Side-chain recognition between a minibinder and a DUF4376 protein

The target is a DUF4376 domain-containing protein from Betaproteobacteria, or possibly one domain of it.

Target sequence: MSKFAYFNPHDGLVLQWIDTDAMSYNLPDSSLLHECTDAEWDMRQQGEMAVKNGHVIKFLAPQPDISVIKAAKWAAIKTERDRRIEQGGYQVGEKWFHADQKSRSQQLGLVLLGAKIPANLQWKTMDGSFVTMTQQLACQVLEVAVASDQMIFAAAEIHKVAMEASPDPIAYDFSAGWPKAFLE

The binder is a 72-residue minibinder with this starting sequence: MLRIDENGNLVFDPNEGDIRDPLTGEPLLFVVPVLPENPTEAQKREIEEIKRRYRRLARYYRRRYGYRRRRR

Predicted structure:
């Protein structure tokens, strides 16, 4: 017999396909070699193979632990949560206000200035239009920002619970169930 | 042990390997052919297949289990 599958004994994966008629080899211990039939040898062209129970079969990579799968999905949910917090904006009346960290810092600064806010201060909103930024509006924007953040965090936690209870966490769809963002 | 050197050549080093068994930490040994001085075209293709297989498995095990020597 000239055709062997050299395999990893721990996971069964075929590491090399050896044809001793094609070349000379210093072969390893025979316990690590499977003598191939012609049909088994031809399987080497069909993808990754394993030796299991004395037979060449398709290699099925071990699935990750379910806890690892759930942790990866939770990380993806958190990324979407954080994206919505930073980029989704907050709605006050008919206008949407930017929610990035620079905008939040400027909005807080306006609340702190209070009555010292310049008269007729113009503030650009997310649709490109301007509003007069008053002390009252600055306070409303801050209040809405806090509420918006709380709702987005709550939506992420609802997704986490549902994902962890899902029979198929890999396929869990978290695209819905979020507070409305600008242009949604 | 088979590895690819800095020039892209396949070299044998009995004490070195890029692939380790993730369960034991021991090197996975690749079977090295005894090369003739003037290999046939069929033998050259077999050697290239061995190189391609080695590179694929090194990538698989690195992704699946992490190649510790490189990840430190």
């Amino acid at each position: 017999m000239s055709k062997f599958a050299y395999f990893n004994p721990h996971d069964g994966l075929v590491l090399q396909w050896i044809d001793t008629d094609a070349m000379s080899y210093n072969l390893p211990d025979s316990s690590l070699l499977h003598e191939c039939t012609d049909a088994e040898w031809d399987m080497r062209q069909q993808g990754e193979m394993a030796v299991k129970n004395g037979h060449v079969i398709k290699f099925l990579a071990p699935q990750p632990d379910i806890s690892v799968i759930k942790a990866a999905k939770w990380a993806a949910i958190k990324t979407e949560r954080d994206r919505r917090i930073e980029q989704g904006g907050y709605q006050v009346g008919e206008k949407w206000f930017h929610a990035d960290q620079k905008s939040r810092s400027q909005q807080l600064g306006l609340v702190l200035l209070g009555a010292k806010i310049p008269a007729n201060l113009q503030w650009k909103t997310m649709d490109g239009s301007f509003v007069t930024m008053t002390q009252q509006l600055a306070c409303q924007v801050l209040e809405v920002a806090v509420a918006s953040d709380q709702m987005i965090f709550a939506a992420a936690e609802i997704h986490k619970v549902a994902m962890e209870a899902s029979p198929d966490p890999i396929a869990y769809d978290f695209s819905a169930g979020w507070p409305k963002a600008f242009l949604e | 042990m088979l590895r690819i050197d800095e020039n892209g050549n396949l070299v044998f080093d009995p004490n070195e390997g890029d692939i380790r068994d993730p369960l034991t930490g021991e090197p996975l040994l690749f079977v090295v052919p005894v090369l003739p001085e003037n290999p046939t075209e069929a033998q050259k293709r077999e050697i290239e297949e061995i190189k391609r297989r080695y590179r694929r498995l090194a990538r698989y095990y690195r992704r699946r289990y992490g190649y510790r020597r490189r990840r430190r």

The site spans strands and loops. The target's strands supply Tyr6, Leu15, Gln16 and Ile18, while its loops add the hydrophobic Leu13, Met23 and Phe59 and the polar Asn8, His10, Asp11 and Glu48. The binder meets this surface with a loop and a helix.

All structures and binding effects here are computational predictions, with no experimental measurement behind them. Each trial makes one or more swaps in the best binder so far, called the working design.

When Gln43Arg is applied, binding is predicted to stay about the same. Both glutamine and arginine at this helix position rest against the target's Met23, although the binder's Ile47 loses its contact with that methionine. The added charge brings no evident benefit, and Gln43 stays.

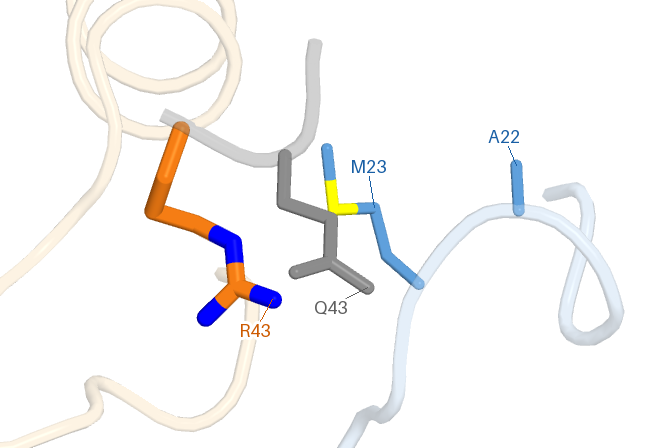
Gln43Arg, with the old side chain in gray, the new one in orange, and the target's Ala22 and Met23 in blue. Throughout, dashed lines are the polar contacts of just the one model drawn; only those that persist from model to model count as bonds in the text.

Compared with the working design, Leu57Ile/Tyr61Phe is predicted to bind worse. In the helix, Leu57 lies against the target's Leu15, which isoleucine only grazes. Phenylalanine keeps Tyr61's contact with the target's Leu13 but lacks the hydroxyl that hydrogen-bonds to Asn8 and Asp11. Either loss could be responsible, despite a new hydrogen bond from the binder's Glu46 to the target's Tyr25. The pair is dropped.

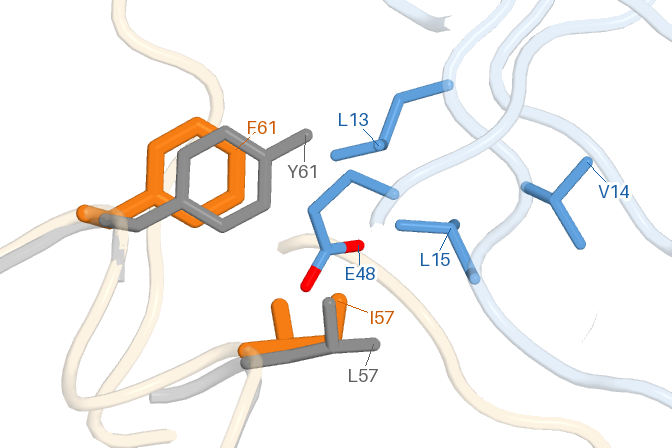
Leu57Ile/Tyr61Phe near the target's Leu13, Val14, Leu15 and Glu48, with the old binder overlaid on the new pose.

Taken as a pair, Leu28Phe/Gln43Ala appears to disfavor binding in the model. Beforehand, Leu28 in the loop touches the target's Leu15, and Gln43 touches its Met23. The variant cannot be placed reliably on the target, so the effects of the larger ring and the shortened side chain remain unclear. Neither swap is kept.

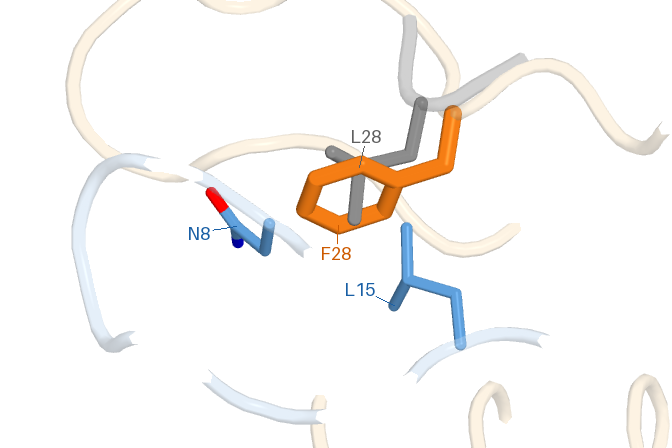
Leu28Phe near the target's Asn8 and Leu15, with the variant overlaid on the earlier pose.

With the working design as the baseline, Leu28Glu leaves predicted affinity about level. Glutamate gives up the contact with the target's Leu15, and the binder's Thr24 parts from the target's His10. Leu28 is retained, but its contact seems dispensable.

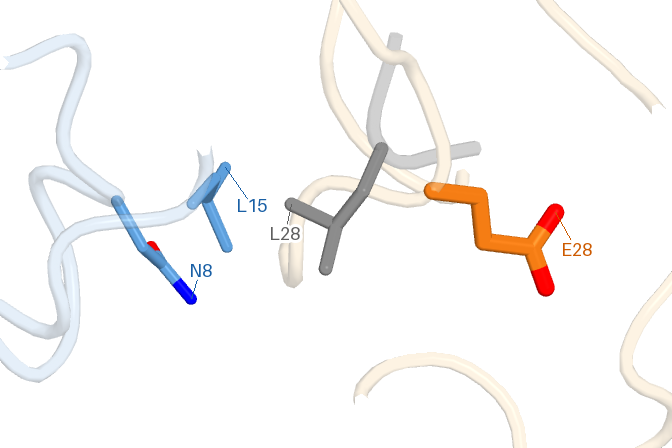
Leu28Glu beside the target's Asn8 and Leu15.

Against the target, Phe30Asn is expected to make for a much unchanged binder. The phenylalanine in the loop covers the target's Leu15 and Gln16, whereas asparagine merely brushes its Tyr6. This suggests that an aromatic ring is not required here. The swap is not adopted.

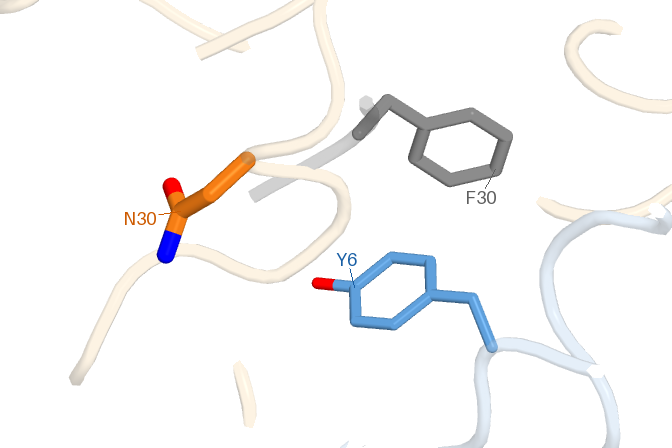
Phe30Asn near the target's Tyr6, with the old binder overlaid on the new pose.

Once Leu23Ile is introduced, modelled binding should remain much as it was. Both isomers sit against the target's His10, so this loop contact apparently tolerates a change in branching. The starting sequence remains the working design.

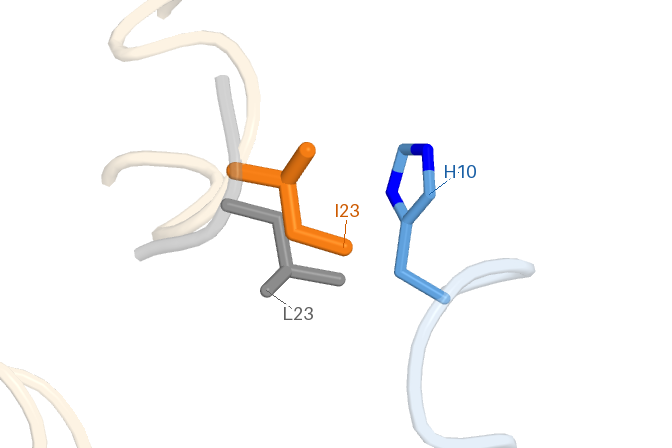
Leu23Ile beside the target's His10, with the old binder overlaid on the new pose.

Set beside the working design, Ala58Arg is computed to be roughly equivalent. Neither side chain at this helix position makes lasting contact with the target, which may explain why added size and charge matter little. Alanine stays.

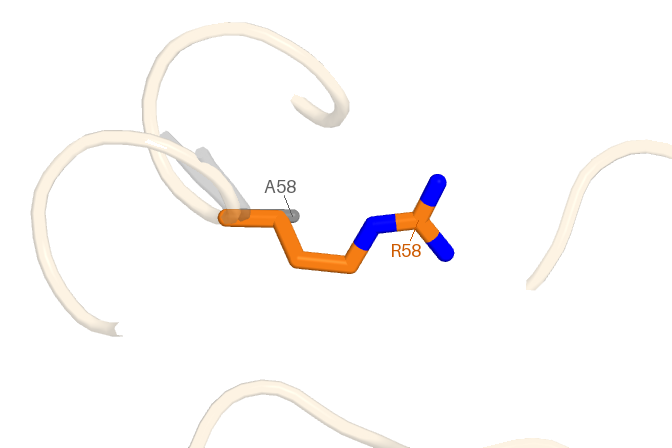
Ala58Arg, with the old binder overlaid on the new pose and no target residue near enough to draw.

On its own, Tyr61Trp appears to weaken predicted binding. Tryptophan still leans on the target's Leu13, but the hydrogen bonds to Asn8 and Asp11 disappear, as they do with phenylalanine. The likely lesson is that this position needs a well-placed hydroxyl as well as a ring, though tryptophan's bulk may also count. Tyr61 is retained.

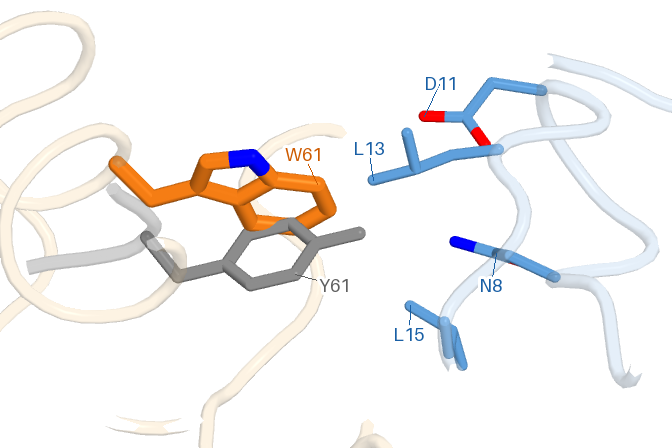
Tyr61Trp among the target's Asn8, Asp11, Leu13 and Leu15.

Relative to the working design, Arg56Glu raises predicted affinity. Arg56, in the helix, forms a salt bridge with the target's Glu48, and glutamate replaces that pairing with neighboring negative charges. The binder's Thr24 also loses touch with the target's His10. Such changes would ordinarily be unfavorable, so the contacts do not explain the gain. Glu56 enters the working design.

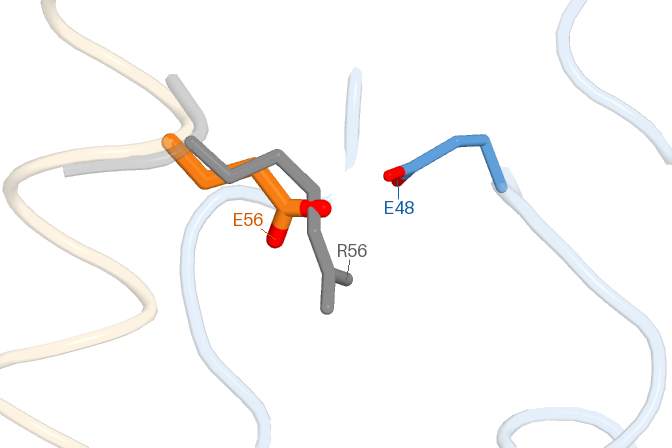
Arg56Glu near the target's Glu48, with the old binder overlaid on the new pose.

Arg59Glu/Arg64Tyr makes for a worse binder in the predictions. Helix position 59 has no stable target contact in either form. Arg64 lies along the target's Ala61 and Pro64 and hydrogen-bonds to the backbone of Pro62, while tyrosine only skims Pro64. Other contacts shift too: the binder's Tyr65 reaches the target's Pro62, and the binder's Asp21 loses a hydrogen bond to the target's His10. Losing Arg64 is a plausible cause, but the swaps are not tested separately. Both are discarded.

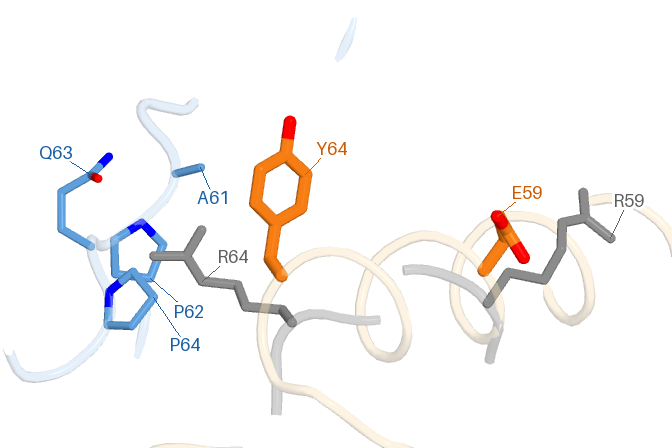
Arg59Glu/Arg64Tyr with the target's Ala61, Pro62, Gln63 and Pro64.

When Arg71Gly is applied, binding is expected to hold about steady. Neither residue at this position in the binder's tail engages the target consistently, and a lost contact between the binder's Tyr61 and the target's Leu15 has no evident cost. Arg71 stays.

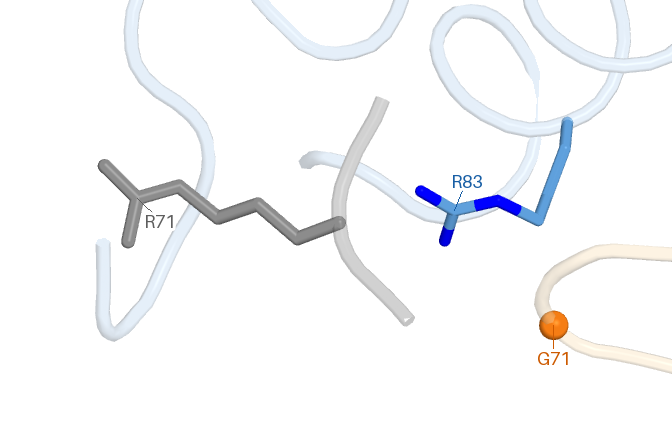
Arg71Gly and the target's Arg83, with the old binder overlaid on the new pose.

Compared with the working design, Glu56Ile/Tyr60His is predicted to bind far worse. Isoleucine removes the like charge near the target's Glu48 and scarcely reaches that residue. Tyr60 rests on the target's Leu13 and Phe59, which the smaller, more polar histidine hardly meets. The binder's Asp21 and Arg64 also lose their hydrogen bonds to the target, although its Val32 gains a backbone bond with the target's Asn26. Poorer cover of the hydrophobic patch may be to blame, but removing Glu56 could contribute. The pair is rejected.

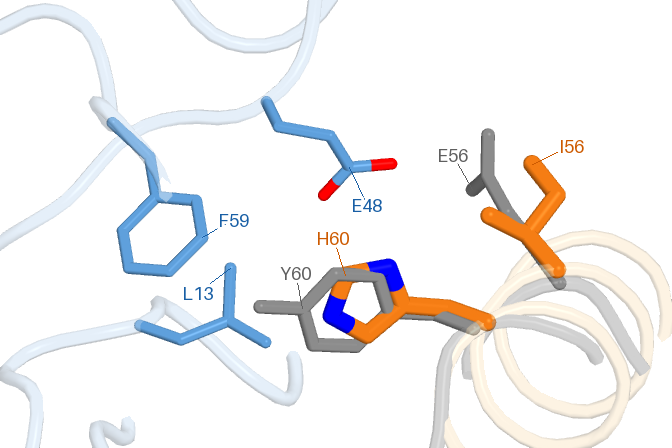
Glu56Ile/Tyr60His near the target's Leu13, Glu48 and Phe59, with the old binder overlaid on the new pose.

Taken together, Leu23Val/Phe30Leu appears to favor binding in the model. The smaller loop residues keep their predecessors' partners, Val23 against the target's His10 and Leu30 against its Gln16. Elsewhere, the binder's Ile47 and Tyr61 lose contact with the target's Met23 and Leu15, respectively. These contacts offer no clear reason for the improvement, and neither swap can be credited alone. Both are carried forward.

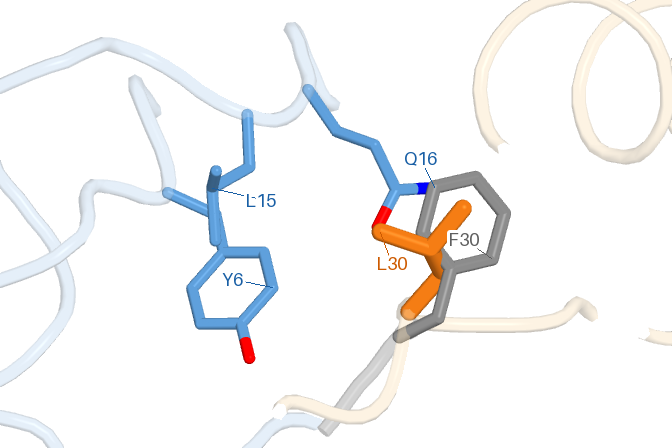
Phe30Leu beside the target's Tyr6, Leu15 and Gln16.

With the updated working design as the baseline, Ile19Pro increases predicted affinity. Neither residue at this loop position holds a target contact, but the binder's Leu30 now reaches the target's Leu15. Proline restricts the backbone, so it may help indirectly by settling the loop into a suitable shape. Pro19 joins the working design.

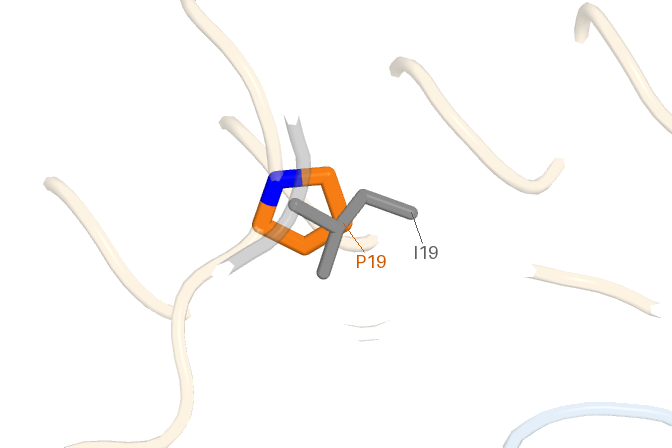
Ile19Pro, with no target residue near enough to draw.

Against the target, Asp21Asn is predicted to make for a weaker binder. Both side chains touch and hydrogen-bond to the target's His10 from the loop, while the binder's Leu30 loses its contact with the target's Leu15. Since asparagine is close to aspartate in size, the negative charge may matter, either for pairing with histidine or for shaping the loop. Asp21 stays.

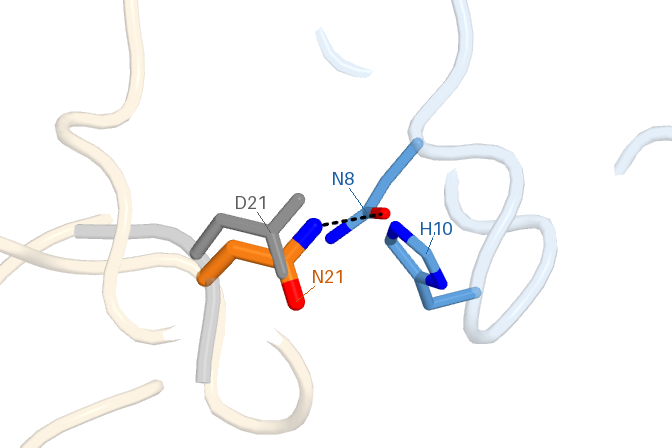
Asp21Asn beside the target's Asn8 and His10.

When Pro36Asp/Arg69Tyr is applied, predicted binding changes little. Position 36 in the loop and position 69 in the helix lack persistent target contacts before and after. The binder's Gln43 slips away from the target's Met23 without apparent penalty. The pair is not adopted.

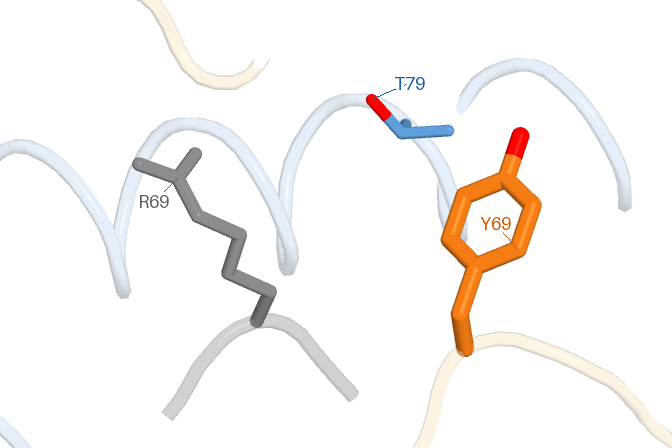
Arg69Tyr and the target's Thr79, with the old binder overlaid on the new pose.

The best design overall carries Ile19Pro/Leu23Val/Phe30Leu/Arg56Glu. It is predicted to bind far better than the start, and its interface is modelled with confidence.

Final sequence: MLRIDENGNLVFDPNEGDPRDPVTGEPLLLVVPVLPENPTEAQKREIEEIKRRYRELARYYRRRYGYRRRRR

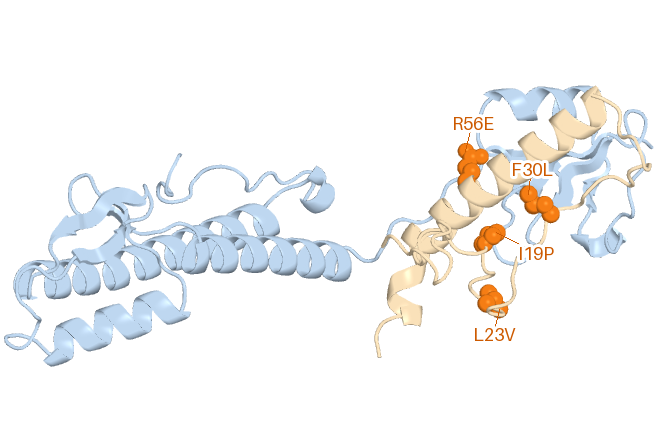
The final complex, with the target in pale blue, the binder in pale orange, and side chains that differ from the start as orange spheres.

The predictions favor a binder that pairs a loop with the target through backbone hydrogen bonds and lays a helix over the neighboring surface. The binder's Leu29, Val31 and Val34 bond to the target's Tyr6, Gln16 and Ser24, respectively, and its Arg53 engages the target's Glu48 and the backbone of Val14 and Leu15. These positions are never varied, so their importance is inferred from the structure alone.

In the loop, the favored residues are aspartate at 21 beside the target's His10, proline at 19, and the modest aliphatic pair Val23 and Leu30. In the helix, they are tyrosine at 61, offering both ring and hydroxyl, and glutamate over arginine at 56, for reasons unexplained. Paired swaps suggest, less firmly, keeping Leu57 and Tyr60 on the target's hydrophobic residues and Arg64 within reach of its backbone. The predictions discourage neutralizing Asp21, trading Tyr61 for a ring without its hydroxyl, and loosening the helix's cover of the target's Leu13 and Phe59.